Target, adenine phosphoribosyltransferase from Caenorhabditis elegans: MTLPRFDQIRPKIEQHIREVKDFPKKGINFRDIMPLFTNPQLVNELCVVIADHVRHTVGHVDSVAGLEARGFLFGPQVAIQLGVPFVPIRKKGKLPGATIEASYVKEYGEDRVEIQEGAIKNGDIVFLIDDLLATGGTLRAATDLVVKAGGKVGEAFVLIELAPLNGRSKLPDVNLTTLISYDSA

Starting binder, a 121-residue nanobody: QVQLVESGGGLVQAGGSLRLSCAASGFIPNPISMRWYRQAPGKEREWVAAIYVIGGDTYYADSVKGRFTISRDNAKNTVYLQMNSLKPEDTAVYYCNVRVGLFYGVTEDYWGQGTQVTVSA

Predicted complex (target, then binder):
Amino acid sequence: MTLPRFDQIRPKIEQHIREVKDFPKKGINFRDIMPLFTNPQLVNELCVVIADHVRHTVGHVDSVAGLEARGFLFGPQVAIQLGVPFVPIRKKGKLPGATIEASYVKEYGEDRVEIQEGAIKNGDIVFLIDDLLATGGTLRAATDLVVKAGGKVGEAFVLIELAPLNGRSKLPDVNLTTLISYDSA
Amino acid sequence: QVQLVESGGGLVQAGGSLRLSCAASGFIPNPISMRWYRQAPGKEREWVAAIYVIGGDTYYADSVKGRFTISRDNAKNTVYLQMNSLKPEDTAVYYCNVRVGLFYGVTEDYWGQGTQVTVSA
């Protein structure tokens, strides 16, 4: 049985993304993915399609790393499909024990993220996943974390890219795949 | 305590075949994958093949695809590497590896001591 490809699933996923203006702050056009989770079969299909994509583009990956909070919605499911560990990437101070940290300064703050020591081994190939690419700072920091741990990002995947924010330009060294790109932030 | 012992290495002519074995002793907690690596003189250790416990998927480095086959026998707790159409550039010490899961995606690697494979022209 042939699994659906990104082009086939994209319109179904897009139908479940809600636009919420001025959330959490005035001037932000929030792309709400939570309605997608009212359709569990579609969520499962999406994660199967992502895993199939990874098998055909990267091949072997050692782990799936996902960023809190919404990367956790997909990362473990993709990891299950691939049969590999899931590595949580959290904001500084949220993981127990010894950690490795990276940060990236953005226009209105600093993104600080960490992983636990030993989660990524030297030479590991990591599939990096999150829900949204905005300015790219957090995803840049996550990429730097993987490299700092001795790994390599085989591919990074985001569900949504907000093209006007030009986050992709912060990731020229990364094989970055987006499912849906919006021309308006 | 997990211990891995490789066997089956040796000297072989180019175009020949060898079958490496890796016997695991002791309890392996939460195994994720079983793997083969190799290290040629003066080079860094490189990944060769992997077989995953869940699903049984197999993966190979490009340099060995179509020539090498990884397999395992769960009853004997043993991993194999069938190496066919061997080339002089396959000469290396071959290491067996088991990767196990701990927590939060943290893993631990267990290594054998290695077995020498030498492919003569």

The site consists mostly of target loops, including Gly59 to Asp62, Gly83 to Pro85, Glu117 to Ala119, Lys121 and Asp124. Helices contribute Arg55 and Ile80 to Leu82, and a strand supplies Gln116. Numbering is sequential along each chain, with no antibody scheme applied.

All structures and binding outcomes here are computed, not measured. Each step makes substitutions in the running best, initially the starting binder.

## Step 1: Arg99 and Tyr104

Problem: The binder's Arg99, in CDR3, forms salt bridges with target Asp62 and Asp124 and rests against Lys121. Nearby Tyr104 lies against target Pro88, Leu95, Pro96 and Gln116. Is a variant with p.Arg99Ser and p.Tyr104Leu predicted to at least match the running best?

Solution: No, it falls far short, with no reliable bound arrangement. Serine cannot replace arginine's charge or reach, a plausible cause, although the two substitutions cannot be separated.

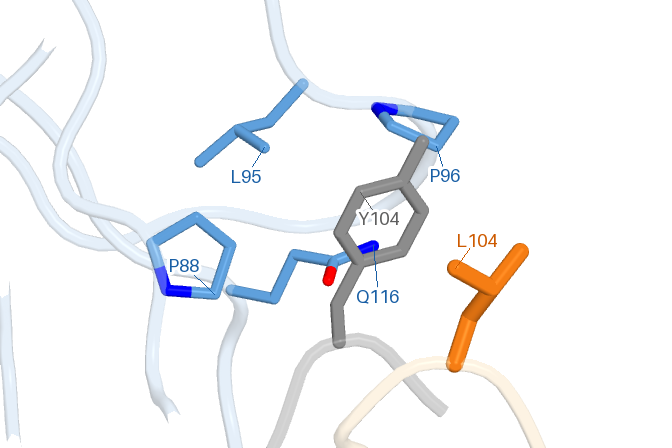
The p.Tyr104Leu substitution near Pro88, Leu95, Pro96 and Gln116, with the old side chain gray, the new one orange and target residues blue. The close-ups each come from a single predicted structure, whose polar contacts are dashed; some don't hold up in repeat predictions, and the text doesn't count them.

## Step 2: Ala50

Problem: Binder Ala50, in CDR2, only grazes target His60. What does p.Ala50Thr do to predicted affinity?

Solution: It lowers it sharply, leaving no dependable pose. The binder's Trp47, Tyr52 and Tyr59 already surround His60, so there may be no room for a branched side chain.

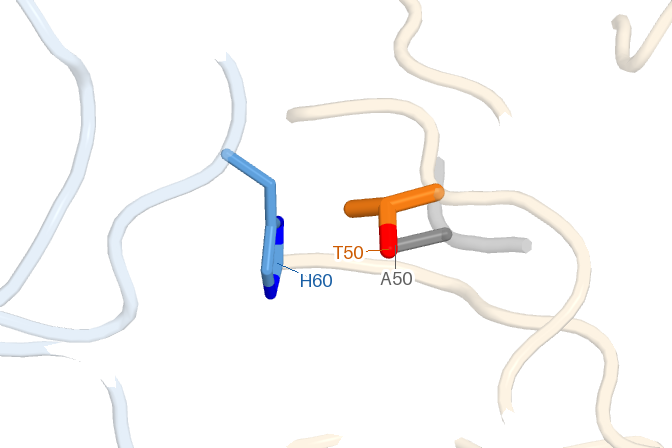
The p.Ala50Thr substitution beside target His60.

## Step 3: Asp57

Problem: Binder Asp57, also in CDR2, makes only glancing contact with target Arg55. Would the p.Asp57Trp variant be expected to outcompete the running best?

Solution: Yes, by a wide margin, and it becomes the running best. Trp57 packs against Arg55. Binder Ile54 also gains contact with target Gly83, while Tyr104 loses target Pro88. Aspartate's opposite charge looks ideal for arginine, but it hardly engaged. A broad indole ring probably does more by covering the long side chain, perhaps with cation–π attraction.

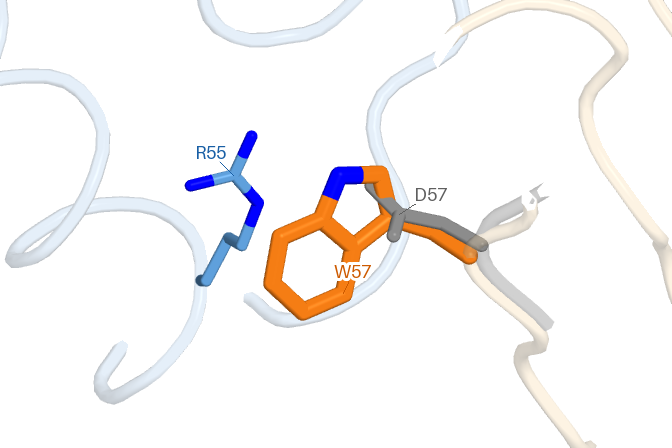
The p.Asp57Trp substitution beside target Arg55.

## Step 4: Ala50 with Trp57 present

Problem: With Trp57 in place, binder Ala50 still just brushes target His60. For predicted binding, is p.Ala50Thr now an upgrade or a downgrade?

Solution: A large downgrade, again without a trustworthy pose. The gain at position 57 apparently cannot offset the suspected crowding.

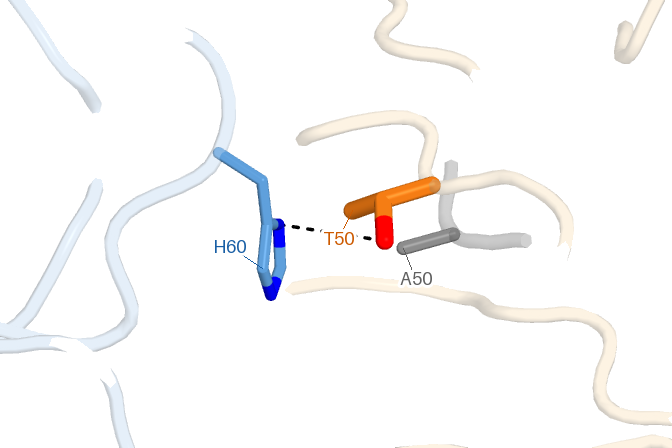
The p.Ala50Thr substitution and target His60.

## Step 5: Asparagine at 50

Problem: Suppose p.Ala50Asn were introduced at that same light contact with target His60. What would happen to modelled binding?

Solution: It would probably weaken greatly, as no convincing complex forms. Asparagine branches farther from the backbone than threonine, but both are larger and more polar than alanine. Either property could be the trouble.

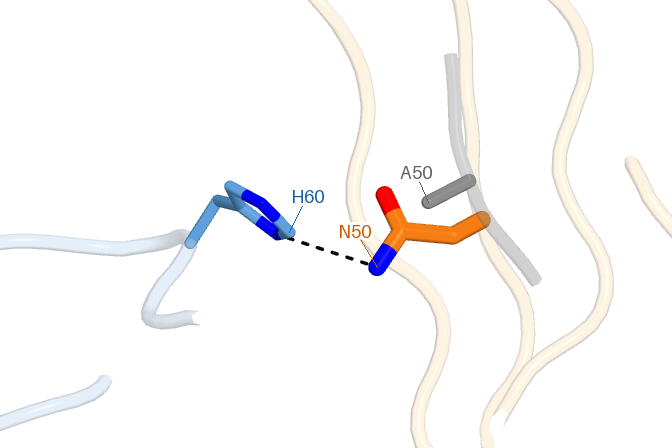
The p.Ala50Asn substitution next to target His60.

## Step 6: Trp57

Problem: Binder Trp57 lies against target Arg55. Does the p.Trp57Tyr variant meet the running best's standard in the predictions?

Solution: No, it falls short. Tyr57 still packs on Arg55, and binder Tyr59 joins it, but Thr107 loses a hydrogen bond to target Lys121. The smaller ring may cover arginine less effectively.

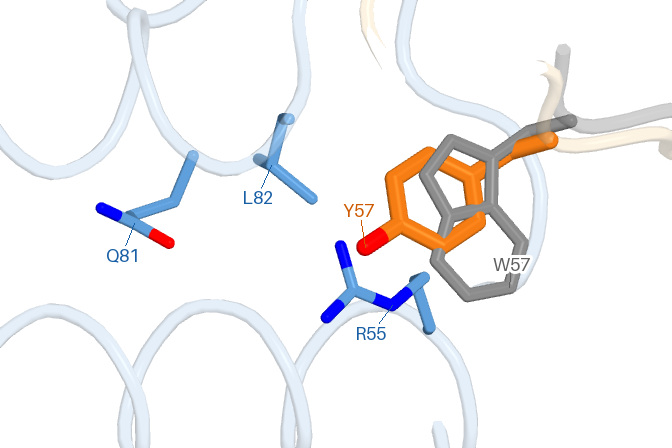
The p.Trp57Tyr substitution with target Arg55, Gln81 and Leu82.

## Step 7: Tyr52 and Gly105

Problem: Binder Tyr52, in CDR2, hydrogen-bonds to target His60 and the Val61 backbone, and packs against His60 and Val84. Gly105, in CDR3, skims target Pro85 to Val87, Gly118 and Ala119. What do p.Tyr52Phe and p.Gly105Glu together do to computed affinity?

Solution: They lower it steeply, and the pose becomes uncertain. Phenylalanine lacks the hydrogen-bonding hydroxyl, while glutamate brings bulk and charge to a largely nonpolar patch. Either or both could be responsible.

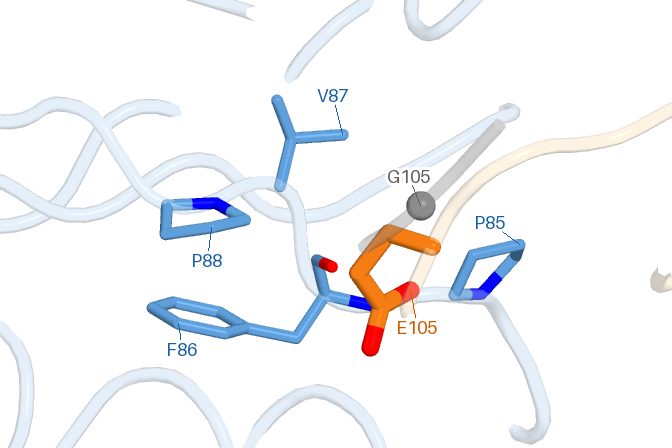
The p.Gly105Glu substitution near target Pro85, Phe86, Val87 and Pro88.

## Step 8: Arg35 and Tyr52

Problem: Binder Arg35, in CDR1, forms a salt bridge with target Asp62, while Tyr52 engages His60, Val61 and Val84. Would a variant with p.Arg35Leu and p.Tyr52Gln be predicted to outcompete the running best?

Solution: No, it would plausibly lose heavily, and no credible pose emerges. Leucine cannot pair with aspartate and glutamine has no ring, so the hold on this target loop may weaken at two points.

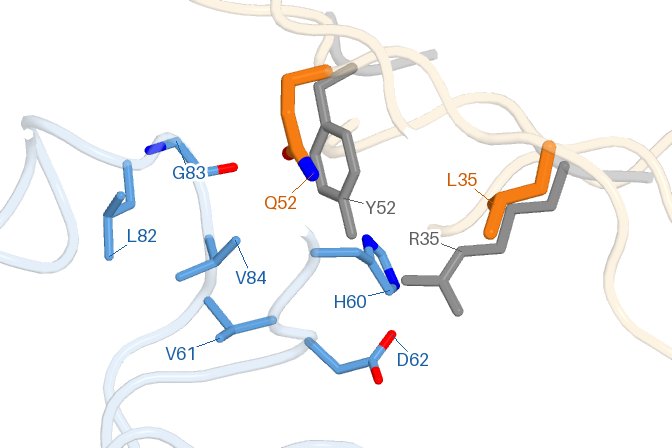
The p.Tyr52Gln and p.Arg35Leu substitutions with target His60 to Asp62 and Leu82 to Val84.

## Step 9: Tyr52 and Thr107

Problem: Binder Thr107, in CDR3, hydrogen-bonds to the target's Gly118 backbone and Lys121. Tyr52 sits against target His60, Val61 and Val84. Is p.Tyr52Thr with p.Thr107Lys a predicted upgrade or downgrade?

Solution: A downgrade. Thr52 only grazes target Leu82 and Gly83. Lys107 keeps the backbone bonds to Gly118 and Lys121, and adds Pro85 packing, a hydrogen bond to the Ala119 backbone and a salt bridge with Asp124. Elsewhere, binder Tyr104 regains target Pro88, Ile54 loses Gly83, and Asp109 loses its salt bridge with Lys121. Giving up tyrosine's contacts may outweigh the gains, though neither substitution is tested alone.

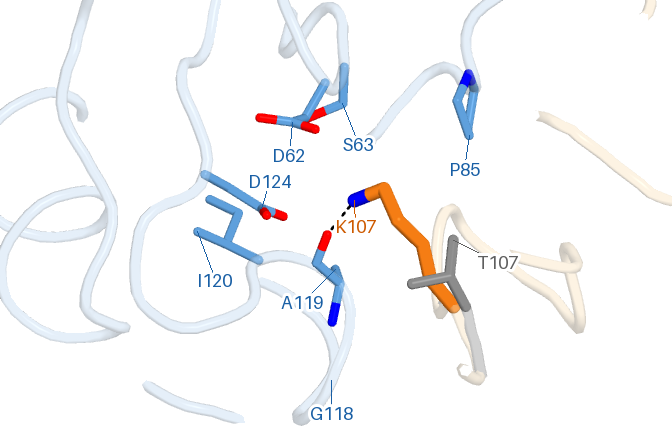
The p.Thr107Lys substitution amid target residues including Pro85, Gly118, Ala119 and Asp124.

## Step 10: Ala50 and Trp57

Problem: Binder Ala50 brushes target His60, and Trp57 covers target Arg55. Suppose p.Ala50Asn and p.Trp57Lys were introduced together. How would predicted binding respond?

Solution: It would probably weaken greatly, with no settled pose. Asn50 did that alone in step 5, so we learn little about Lys57, although its charge could repel Arg55.

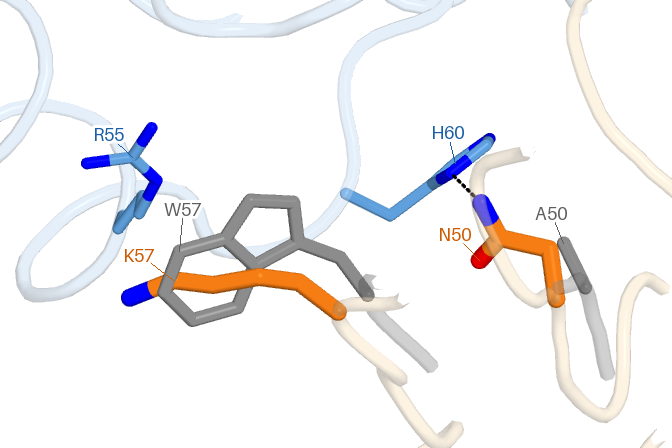
The p.Trp57Lys and p.Ala50Asn substitutions with target Arg55 and His60.

## Step 11: Trp57 and Tyr104

Problem: Binder Trp57 contacts target Arg55, and Tyr104 contacts target Leu95, Pro96 and Gln116. Is a variant with p.Trp57Tyr and p.Tyr104Phe modelled to bind at least as well as the running best?

Solution: No, it falls short. Tyr57 stays on Arg55, Phe104 keeps only Gln116, and binder Thr107 loses its backbone bond to target Gly118. Tyr57 alone gave a similar setback, so Phe104 may matter little.

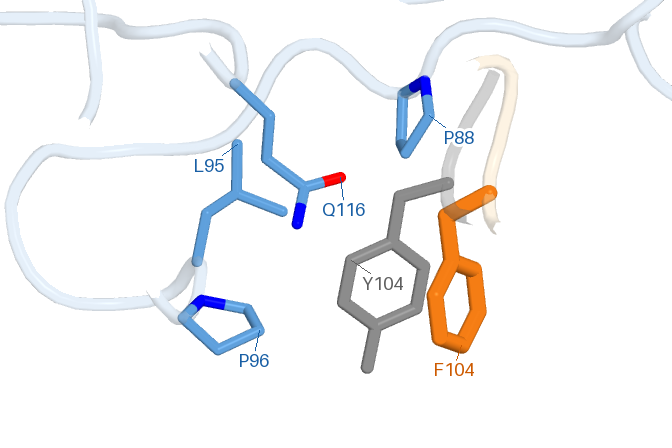
The p.Tyr104Phe substitution near target Pro88, Leu95, Pro96 and Gln116.

## Step 12: Val106

Problem: Binder Val106, in CDR3, nestles against target Gln116, Gly118 and Ala119. What does p.Val106Tyr do to predicted affinity?

Solution: It lowers it substantially. Tyr106 keeps those partners and adds a hydrogen bond to Gln116. However, binder Tyr104 loses target Pro96 and Gln116, and Arg99 no longer packs against Lys121. The larger ring probably displaces its neighbours, costing more than the new bond returns.

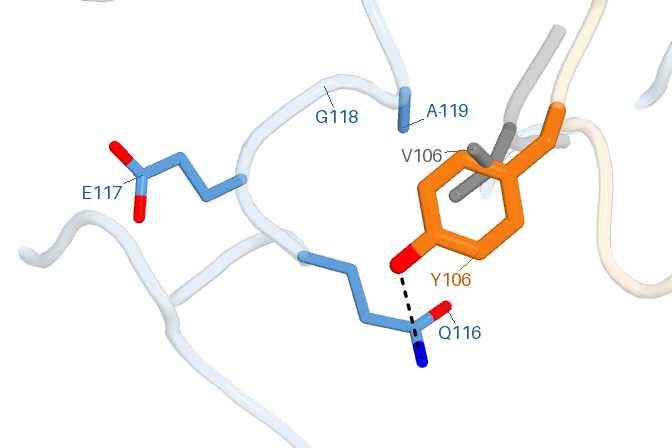
The p.Val106Tyr substitution beside target Gln116, Glu117, Gly118 and Ala119.

## Step 13: Tyr104 and Asp109

Problem: Binder Tyr104 touches target Leu95, Pro96 and Gln116, while Asp109, also in CDR3, forms a salt bridge with target Lys121. Would p.Tyr104Phe with p.Asp109Gln be expected to outcompete the running best?

Solution: No, it would plausibly lose by a long way, lacking a reliable pose. Phe104 was compatible with a pose in step 11, so suspicion falls on Gln109 or the combination. The missing salt bridge is an incomplete explanation, since step 9 kept a pose without it.

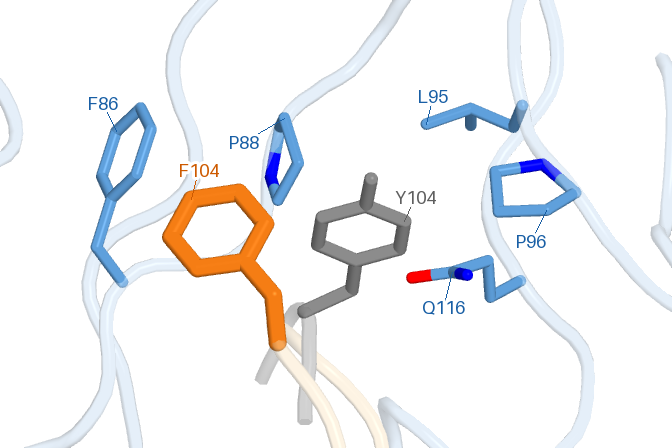
The p.Tyr104Phe substitution with target Phe86, Pro88, Leu95, Pro96 and Gln116.

## Step 14: Ile54 and Tyr104

Problem: Binder Ile54, in CDR2, rests on target Gly83, and Tyr104 on target Leu95, Pro96 and Gln116. Is p.Ile54Leu with p.Tyr104Thr a predicted upgrade or downgrade?

Solution: An upgrade, and this variant becomes the running best. Leu54 stays on Gly83, while Thr104 replaces the ring's packing with a hydrogen bond from its backbone to Gln116. Binder Thr107 loses its backbone bond to target Gly118, and Asp109 its salt bridge with Lys121. These contacts do not explain the gain, and neither substitution can take sole credit.

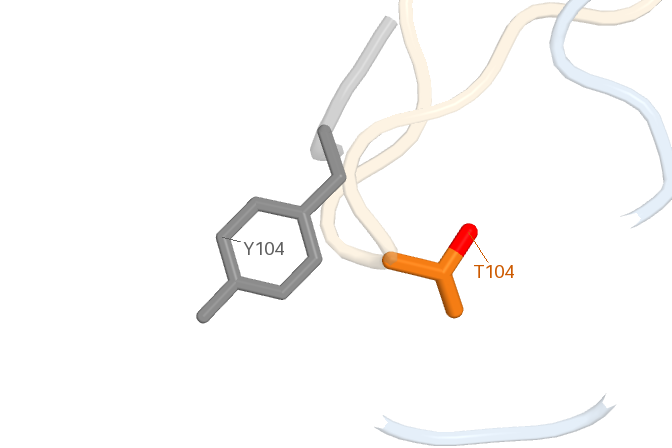
The p.Tyr104Thr substitution, with no target residue close enough to be drawn.

## Step 15: Arg35

Problem: Binder Arg35 still pairs with target Asp62. Suppose p.Arg35Tyr were introduced. What would happen to computed binding?

Solution: It would probably weaken greatly, with no dependable bound arrangement. This time the substitution stands alone. Tyrosine, like leucine in step 8, lacks a positive charge, which suggests that the salt bridge matters.

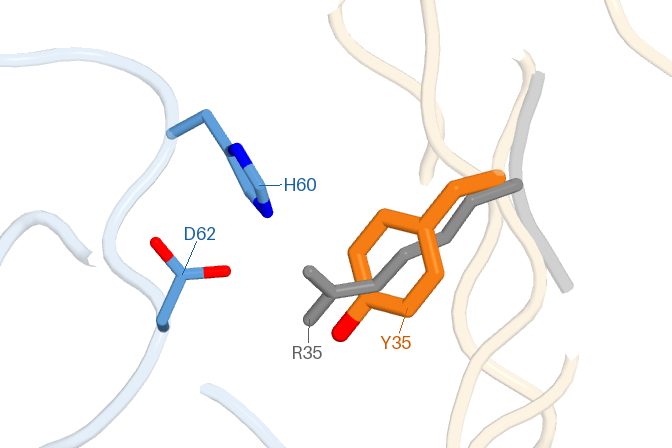
The p.Arg35Tyr substitution near target His60 and Asp62.

## The overall best

The best design comes from step 14 and carries p.Ile54Leu, p.Asp57Trp and p.Tyr104Thr. It is predicted to bind far better than the starting nanobody, with a confidently modelled interface.

Its sequence: QVQLVESGGGLVQAGGSLRLSCAASGFIPNPISMRWYRQAPGKEREWVAAIYVLGGWTYYADSVKGRFTISRDNAKNTVYLQMNSLKPEDTAVYYCNVRVGLFTGVTEDYWGQGTQVTVSA

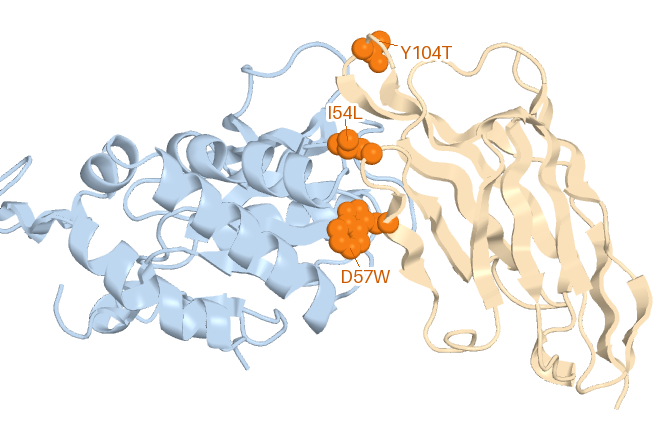
The whole final complex, with the target pale blue, the binder pale orange and side chains that differ from the start as orange spheres.

## What this target wants

The predictions favor positive charge facing the target's acidic residues: binder Arg35 against Asp62, and Arg99 against Asp62 and Asp124. The evidence is firmer for Arg35, the only one replaced alone.

They also favor aromatic cover. Binder Trp47, Tyr52 and Tyr59 surround target His60, with Tyr52 adding a hydrogen bond. Against target Arg55, tryptophan at 57 does better than tyrosine or aspartate.

Elsewhere, the best model uses nonaromatic side chains: binder Ile32 on target Pro85, Leu54 on Gly83, Val106 on Gln116, Gly118 and Ala119, and Thr107 hydrogen-bonded to Lys121. Position 104 needs no ring, at least when threonine there accompanies Leu54.

The predictions argue against larger, polar residues at 50, a bulky ring at 106 and loss of the charge at 35. Replacing Tyr52, Arg99, Gly105 or Asp109 also looks risky, though each was changed only alongside another residue.